The target is a DUF3850 domain-containing protein, or possibly one domain of it: MTKSTITREPITHDLKIYPDFFSAVCTGVKRAELRKNDRDYLVGDTLHLMETPRGSCHRTGEYINVTITHIADVGEWMPGYVLLSVEIQELRKAAMDSEPPHVHAQQLRESAK

The starting nanobody, numbered sequentially along its chain: QVQLQESGGGLVQAGDSLRLSCAASGRSISNYAVGWFRQAPGKEREFVAASGSNTYYADSVKGRFTISRNNAKNTVYLQMNSLKPEDTAVYYCVAERDDPSYGSTGSDDDQYWGQGTQVTVSS

Modelled complex:
Amino acid sequence: MTKSTITREPITHDLKIYPDFFSAVCTGVKRAELRKNDRDYLVGDTLHLMETPRGSCHRTGEYINVTITHIADVGEWMPGYVLLSVEIQELRKAAMDSEPPHVHAQQLRESAK
Amino acid sequence: QVQLQESGGGLVQAGDSLRLSCAASGRSISNYAVGWFRQAPGKEREFVAASGSNTYYADSVKGRFTISRNNAKNTVYLQMNSLKPEDTAVYYCVAERDDPSYGSTGSDDDQYWGQGTQVTVSS
Repeated sequence: MTKSTITREPITHDLKIYPDFFSAVCTGVKRAELRKNDRDYLVGDTLHLMETPRGSCHRTGEYINVTITHIADVGEWMPGYVLLSVEIQELRKAAMDSEPPHVHAQQLRESAK
Repeated sequence: QVQLQESGGGLVQAGDSLRLSCAASGRSISNYAVGWFRQAPGKEREFVAASGSNTYYADSVKGRFTISRNNAKNTVYLQMNSLKPEDTAVYYCVAERDDPSYGSTGSDDDQYWGQGTQVTVSS
């Protein structure tokens, strides 16, 4: 019973993502994120993936929201890591508009605390 | 645990130059991207420049500002030439880990911010 296992509201995790991986997620060819398990990841949570050029400290302002659909513990091979299966939240809208989901100034939120 | 301290701000005339410094402590910046943002009154904070595995400049400062770093002194510099009144802002230094992976940025994804230094350019 899936309802009896959900004990908290889904949350959003703000993560940076490099531009080549960002593009692959947005086009639907990349559907998994290998991430350090330093967050409270649960199925149903959102990853707010913020495009960030390597070495820039600068979010471009482009982002994509994806839902965690499955979590695999890969700690036997990659200690401290999890493999997050993800689904684009706005795939239908992005495909119709031919652009990634709307961009927010995520940098300003983080600097404001 | 990176701590950042900006210095070098002040009041200057249009056309002058100014050099900002961002001294880091706690960890070596050799594995960090270090950059500058600025915020003018009533405006949102905006990116200025960054030095890491690559070097980046905002279009509004290209050709006038130069970012550089001295890893031995654990310090990043922003040389600001041909200053204009619109460059008036609080300038913030920021650092974050420059550790590429397959969609992962490692355990130290947080940005570390300095307190800011005021730059005022009068005409």

Every structure here is computed, and every verdict on binding is a prediction from those structures, not a measurement.

Would a nanobody with Gly52→Leu + Ser53→Thr + Ser104→Tyr + Thr105→Ile bind better or worse than the starting design? Far worse, by prediction, so the start remains the incumbent. The original CDR2 residues, 52 and 53, only graze the target loop around Gly55, while 104 and 105 in CDR3 lie lightly against a patch that includes target Lys16, Tyr18 and Arg35. All four replacements add bulk, so crowding is plausible, but the variant has no reliable pose and no single mutation can be blamed.

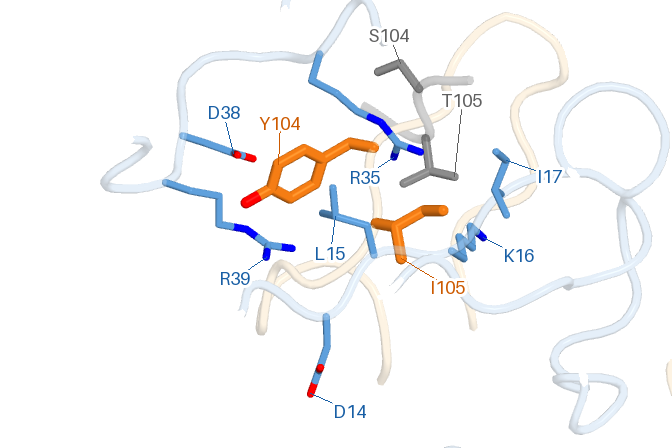
Ser104→Tyr + Thr105→Ile laid onto the earlier pose near target Lys16, Ile17 and Arg35, with old side chains gray, new ones orange and target residues blue. Each close-up shows one of several predicted models, with close polar atoms joined by dashes; the text follows the consensus of the predictions, so the two can differ.

Should we worry that Asn54→Tyr + Glu96→Asp might damage binding? Yes, binding is predicted to worsen, and the incumbent stays. Asn54 in CDR2 hydrogen-bonds to the backbone of target Arg54. Glu96 in CDR3 forms salt bridges with target Lys16 and Arg59 and rests against Cys57. Aspartate keeps the charge with less reach, and tyrosine replaces a small amide with a large ring. Without a dependable model of the variant, either could be responsible.

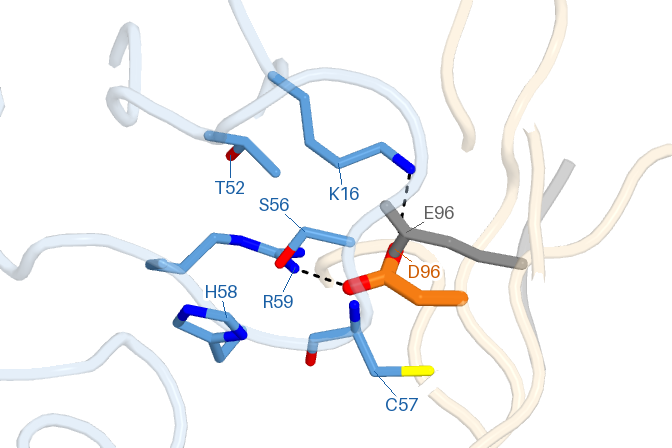
Glu96→Asp with target Lys16, Cys57 and Arg59.

If Gly35→Asp + Gly52→Leu + Asp98→Leu + Ser101→Gly were adopted, would the set be worth keeping? No, predicted binding declines steeply, and no convincing pose emerges. The nanobody's Gly35, Gly52 and Ser101 make only glancing contact, but Asp98 in CDR3 hydrogen-bonds to the backbone of target Gly55. A leucine side chain cannot make that bond. Replacing two glycines could also restrict the backbone, and these effects cannot be separated here.

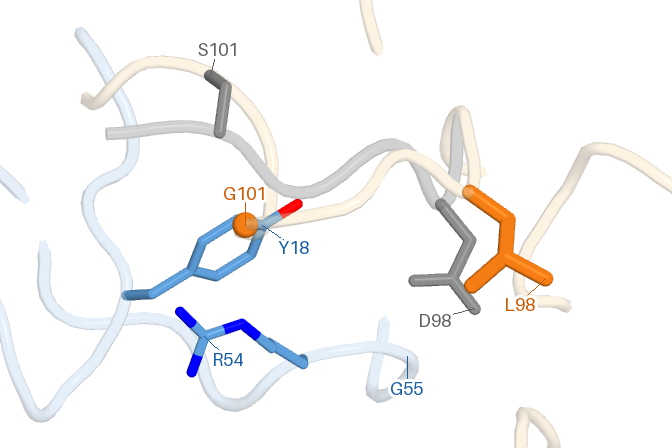
Asp98→Leu + Ser101→Gly laid onto the earlier pose, with target Tyr18, Arg54 and Gly55.

Suppose we swap in Glu96→Asp + Gln111→Tyr. Is that an upgrade? No, it is a predicted downgrade, and neither mutation is kept. Both CDR3 positions meet target Cys57: Glu96 lies against it while pairing with Lys16 and Arg59, and Gln111 hydrogen-bonds to its backbone. The variant thus alters two contacts with the same target residue, although its pose is too uncertain to show what replaces them.

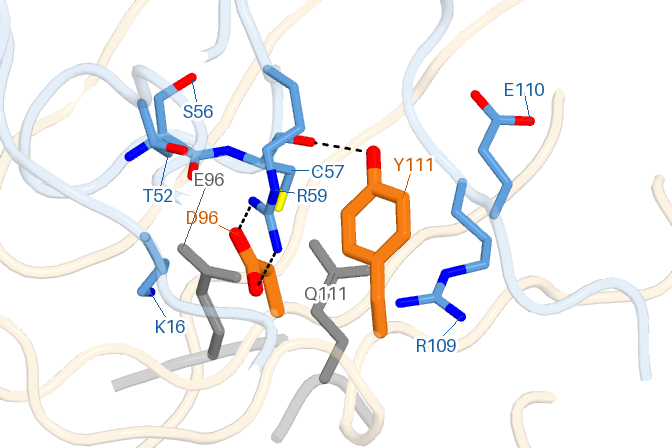
Glu96→Asp + Gln111→Tyr with target Lys16, Cys57 and Arg59.

Would Tyr102→Met bind better or worse than the incumbent? Neither: the prediction is about the same, and tyrosine stays. This CDR3 ring rests on target Phe21, whereas methionine settles against target Leu34. One hydrophobic contact is traded for another, which suggests that the position does not depend on an aromatic ring.

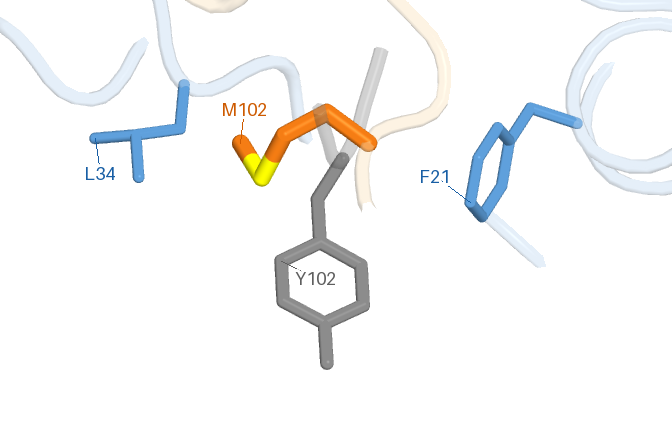
Tyr102→Met with target Phe21 and Leu34.

Is there reason to fear Gln111→Tyr on its own? Yes, binding is predicted to be far worse, and the variant, which has no trustworthy pose, is dropped. Glutamine's flexible amide reaches the backbone of target Cys57, and a rigid ring may be unable to place its hydroxyl there. Notice that the loss is larger than when Glu96→Asp came along. The contacts do not explain that difference.

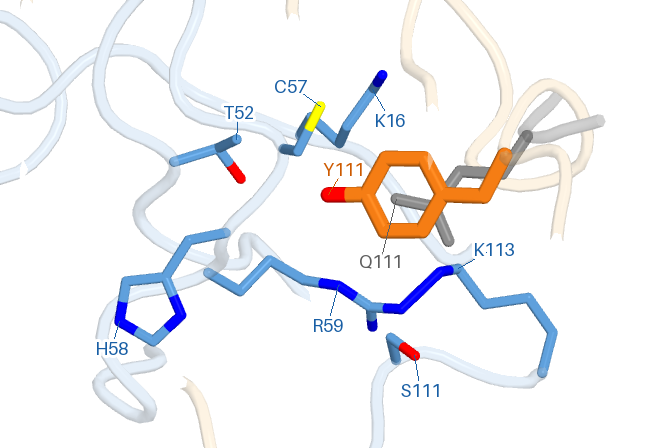
Gln111→Tyr with target Cys57, His58 and Arg59.

Would Ser51→Gln earn a place in the design? No, modelled binding declines with it. Ser51 in CDR2 only brushes target Gly55, so there is little direct contact to lose. Yet light contact need not mean spare room. The longer glutamine may crowd the target loop or disturb CDR2 itself, though the variant cannot be placed firmly enough to tell.

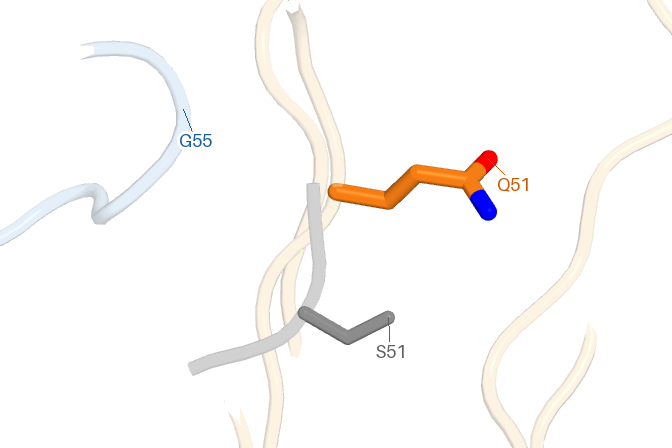
Ser51→Gln beside target Gly55.

Say we put in Gln111→Phe. Is that a step up? No, it is a large step down in predicted binding, with no credible pose, so glutamine stays. Phenylalanine has no side-chain group that can replace the hydrogen bond to the backbone of target Cys57. Since tyrosine also fares badly despite its hydroxyl, the bulky, rigid ring is the likely shared problem.

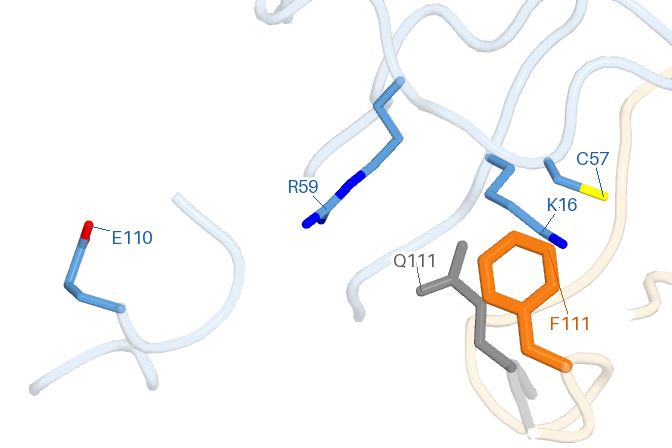
Gln111→Phe with target Lys16, Cys57, Arg59 and Glu110.

How would Tyr32→Trp + Asn54→Gly + Glu96→Asp + Ser107→Val compare with the incumbent? It is predicted to bind far worse and is set aside. Tyr32 in CDR1 has no lasting target contact, while Ser107 in CDR3 leans on target Lys36. Glycine at 54 removes the side chain that bonds to the backbone of target Arg54, and aspartate at 96 shortens the acid between target Lys16 and Arg59. With the pose unresolved, the loss belongs to the whole set.

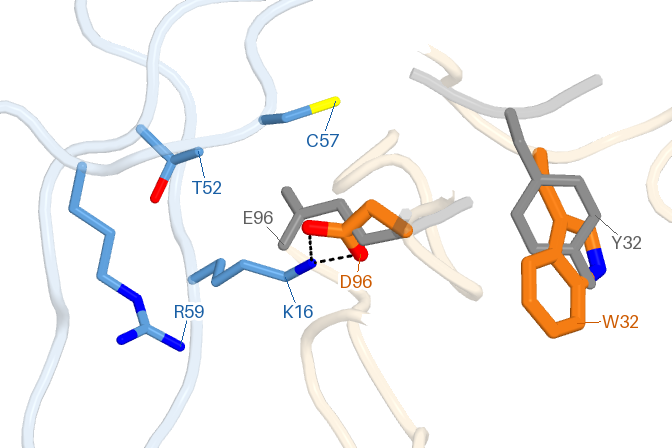
Glu96→Asp + Tyr32→Trp with target Lys16, Cys57 and Arg59.

Should Tyr56→Gln make us nervous? Yes, binding is expected to weaken, and tyrosine is retained. This CDR2 residue spreads across target Pro53, Gly55 and Ser56 and hydrogen-bonds to the backbone of Arg54. Glutamine can offer a hydrogen bond but lacks the broad, flat face that seems to suit this loop. That remains an inference, as the variant yields no secure pose.

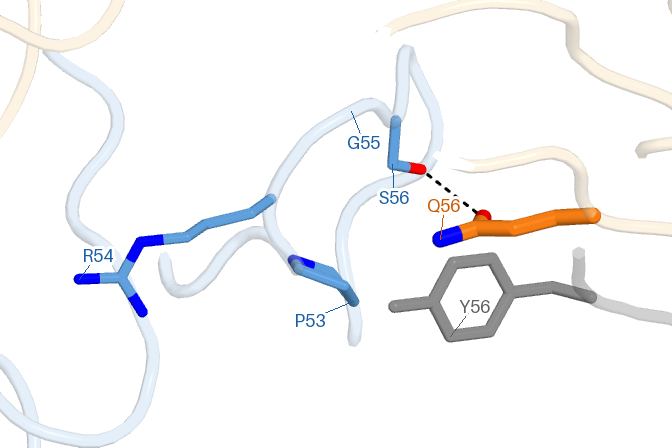
Tyr56→Gln with target Pro53, Arg54, Gly55 and Ser56.

If Thr105→Ser were adopted, would it be worth keeping? Yes, predicted binding improves, and this variant becomes the incumbent. Threonine in CDR3 only skims target Lys16 and Arg35. Serine nestles against Lys16 and hydrogen-bonds to that residue's backbone and to Arg35. Its neighbour Ser104 benefits too, gaining contact with target Ile17, a backbone-to-backbone hydrogen bond with Tyr18 and a hydrogen bond to Glu33. Removing one methyl group while keeping the hydroxyl apparently lets this stretch sit closer.

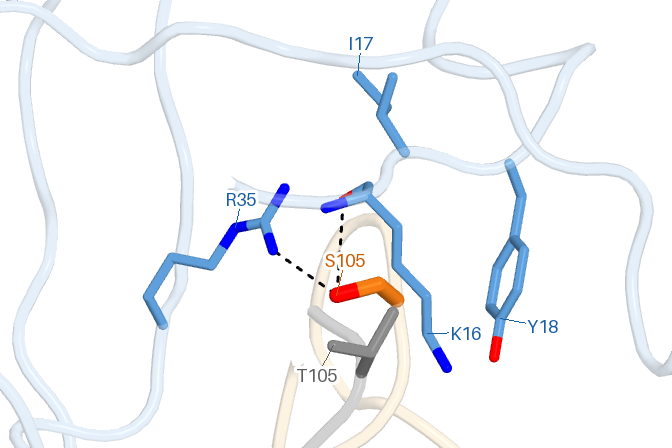
Thr105→Ser with target Lys16, Ile17, Tyr18 and Arg35.

Suppose we now add Glu96→Asp alone. Is that an upgrade? No, it is a computed downgrade, so glutamate stays. Aspartate still touches target Lys16 and Cys57 and keeps the salt bridge to Lys16, but it loses the one to Arg59. The nanobody's Ser104 also gives up its backbone bond with target Tyr18 and its contacts with Ile17 and Phe21. In this pose, the shorter acid seems unable to span both positive charges.

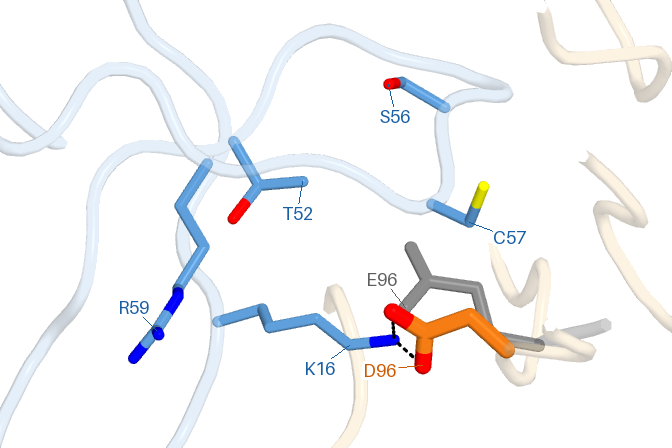
Glu96→Asp with target Lys16, Ser56, Cys57 and Arg59.

Would Glu96→Asp + Arg97→Lys bind better or worse than the incumbent? Worse, the prediction says, and the pair is discarded. Asp96 again pairs with target Lys16 but not Arg59. Next door in CDR3, Arg97 uses its backbone to hydrogen-bond to target Lys16, whereas Lys97 holds no consistent contact. Both mutations conserve charge, yet contacts are lost. Because Asp96 alone already costs something, lysine's share is unclear.

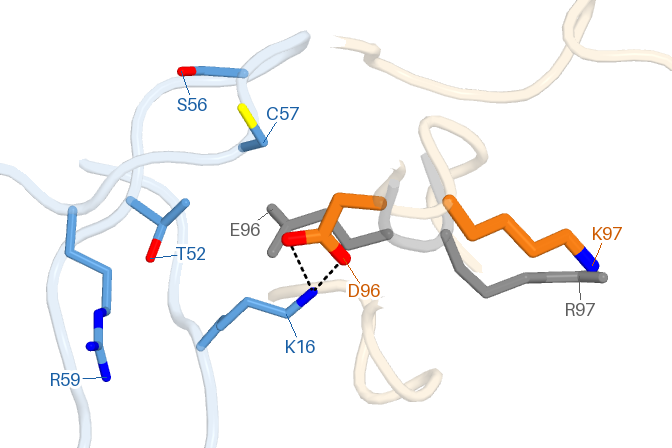
Glu96→Asp + Arg97→Lys with target Lys16, Cys57 and Arg59.

Should we worry about Gln111→Arg? Yes, binding is predicted to worsen, and the incumbent stands. Arginine preserves the hydrogen bond to the backbone of target Cys57 and adds a salt bridge with target Glu110, but it brings a positive charge close to target Arg59. Elsewhere, hydrogen bonds from the nanobody's Ser104 to target Tyr18 and from its Asp109 to target Lys16 disappear. Those costs may outweigh the new bridge.

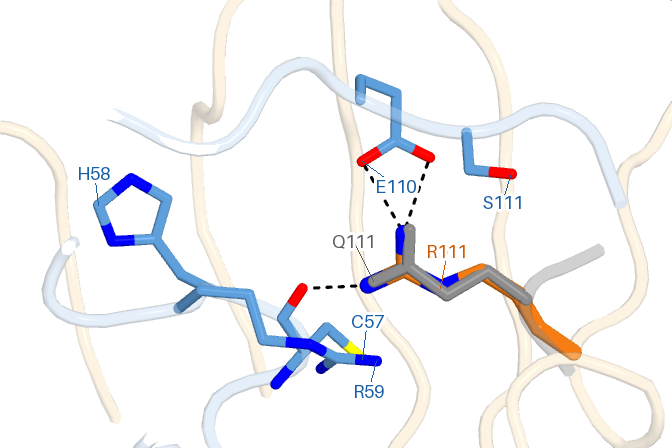
Gln111→Arg with target Cys57, Arg59 and Glu110.

Would Glu96→Asp + Ser104→Ala + Asp108→Asn + Gln111→Arg be worth keeping? Yes, predicted binding improves, and all four CDR3 mutations pass into the new incumbent. The pose shifts, and Asp96 now reaches both target Lys16 and Arg59. Ala104 leaves serine's partners, target Ile17, Tyr18, Phe21 and Glu33, to lie against Leu34 and pair with its backbone. Asn108 removes a negative charge near target Asp38 and bonds through its own backbone to target Lys16. Arg111 keeps the bond to target Cys57 and rests against Arg59 despite their like charges.

Two mutations that each lose alone thus belong to a winning set. The changes at 104 and 108 may allow a pose that accommodates them, but neither is tested separately.

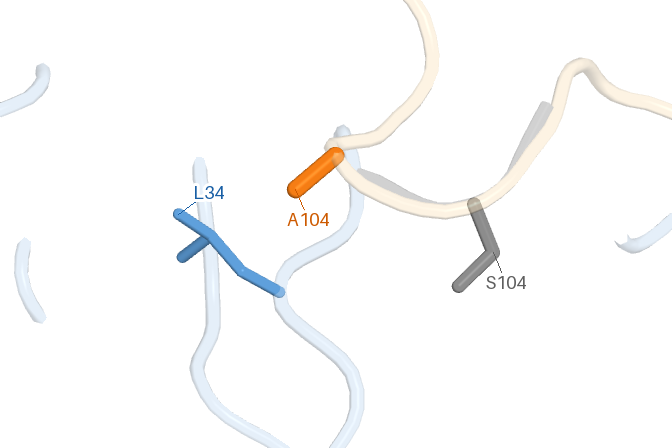
Ser104→Ala beside target Leu34, with the old binder laid onto the new pose.

Imagine swapping in Ala104→Trp + Asn108→Trp. Would that be an upgrade? No, it is a severe predicted downgrade, and the incumbent is unchanged. Both positions hydrogen-bond through their backbones, Ala104 to target Leu34 and Asn108 to target Lys16, which requires a close approach. Two large indole rings plausibly prevent it, though no reliable pose shows whether one or both interfere.

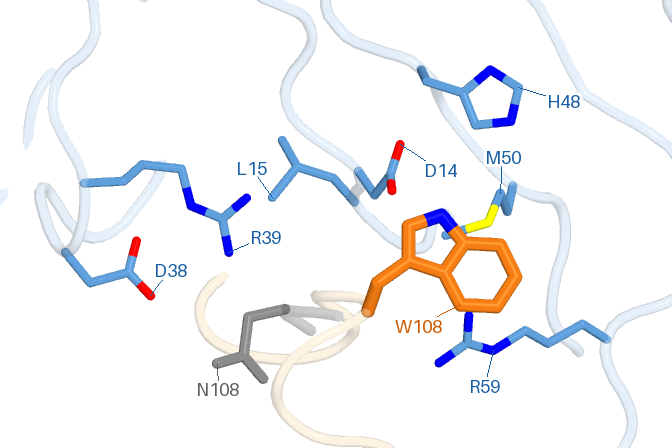
Asn108→Trp laid onto the earlier pose, with target Asp14, Asp38, Arg39 and Met50.

Does Ser105→Gly bind better or worse than the incumbent? Worse, as modelled, so serine stays. In the shifted pose, Ser105 touches target Ile17 and Phe21, pairs backbones with Tyr18, and hydrogen-bonds to Glu33 and Arg35. Glycine makes only faint contact, and the nanobody's Tyr102 also loses its backbone bond with target Lys36. Taken with the threonine result, this suggests that position 105 needs both small size and a hydroxyl.

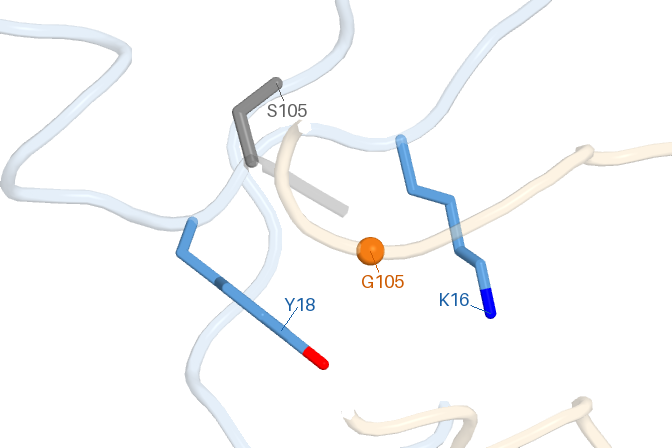
Ser105→Gly near target Lys16 and Tyr18, with the old binder laid onto the new pose.

Is there cause to fear Ser30→Ile + Tyr102→Asp? No, binding is predicted to be far better, and this variant becomes the incumbent. Position 30 in CDR1 has no stable target contact before or after. Asp102 keeps tyrosine's backbone pairing with target Lys36, loses its packing against Lys36 and Asp38, and sits near the like charge of Asp38. The nanobody's Asn108 gains a hydrogen bond to target Asp38, while Ser105 loses touch with target Ile17. These contacts do not explain so large a gain, and neither mutation can claim it alone.

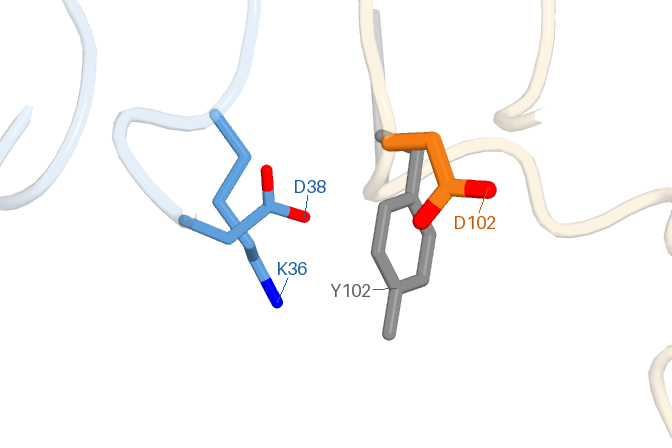
Tyr102→Asp with target Lys36 and Asp38.

If Asn54→Gln + Ser101→Trp + Ser105→Val + Arg111→Asp were adopted, would they deserve to stay? No, predicted binding falls sharply, and no dependable pose is found. In the incumbent, Asn54 and Arg111 bond to the backbones of target Arg54 and Cys57, and the backbone of Ser101 bonds to target Tyr81. Changes in length, charge or bulk could upset any of these. Valine at 105 also removes the hydroxyl serving target Glu33 and Arg35 and restores a threonine-like branch, making it one suspect among several.

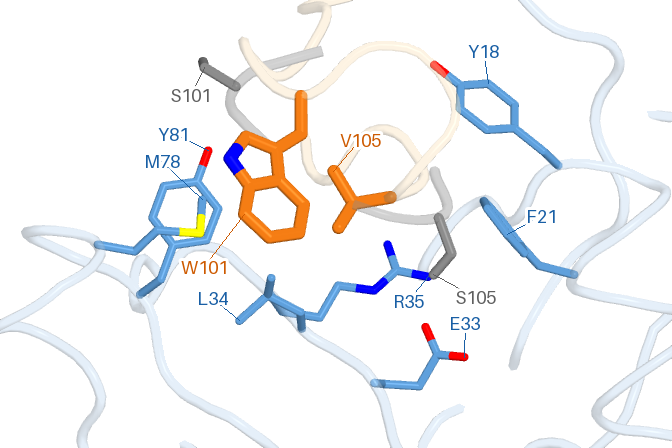
Ser105→Val + Ser101→Trp with target Tyr18, Phe21, Glu33, Arg35 and Tyr81.

The best design overall carries Ser30→Ile + Glu96→Asp + Tyr102→Asp + Ser104→Ala + Thr105→Ser + Asp108→Asn + Gln111→Arg. Its interface is confidently modelled, and it is predicted to bind far better than the start.

Its sequence is: QVQLQESGGGLVQAGDSLRLSCAASGRSIINYAVGWFRQAPGKEREFVAASGSNTYYADSVKGRFTISRNNAKNTVYLQMNSLKPEDTAVYYCVADRDDPSDGASGSNDDRYWGQGTQVTVSS

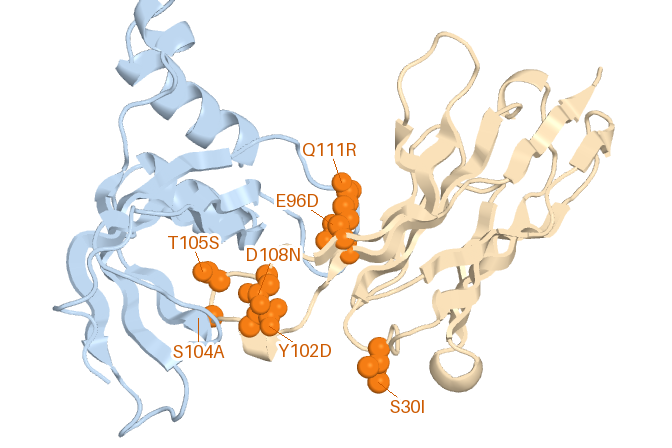
The whole final complex, with the target pale blue, the binder pale orange and side chains that differ from the start as orange spheres.

What, then, does this target want from a binder? The predictions favor a hold on two regions. The first is the target loop from Arg54 to Arg59. The nanobody's Ala33, Phe37, Phe47, Tyr56 and Val94 supply nonpolar and aromatic surface there, while Asn54, Tyr56, Asp98 and Arg111 hydrogen-bond to the loop's backbone. Position 96 does best with an acid that reaches both target Lys16 and Arg59, and position 111 with a long, flexible hydrogen-bond donor. Aspartate and arginine are favored there only in the company of Ala104 and Asn108; introduced singly, they lose to glutamate and glutamine.

The second region, around target Lys16, Tyr18 and Glu33 to Lys36, is held largely by the backbone of CDR3. Here the predictions favor a small residue at 104 and, most clearly, serine at 105. Asn108, Asp102 and the noncontacting Ile30 are supported only within the sets that introduced them. The predictions argue against aromatic rings at 111, glutamine at 51 or 56, losing the hydroxyl at 105, and sets of mutations that load bulk onto CDR3 where its backbone lies close to the target.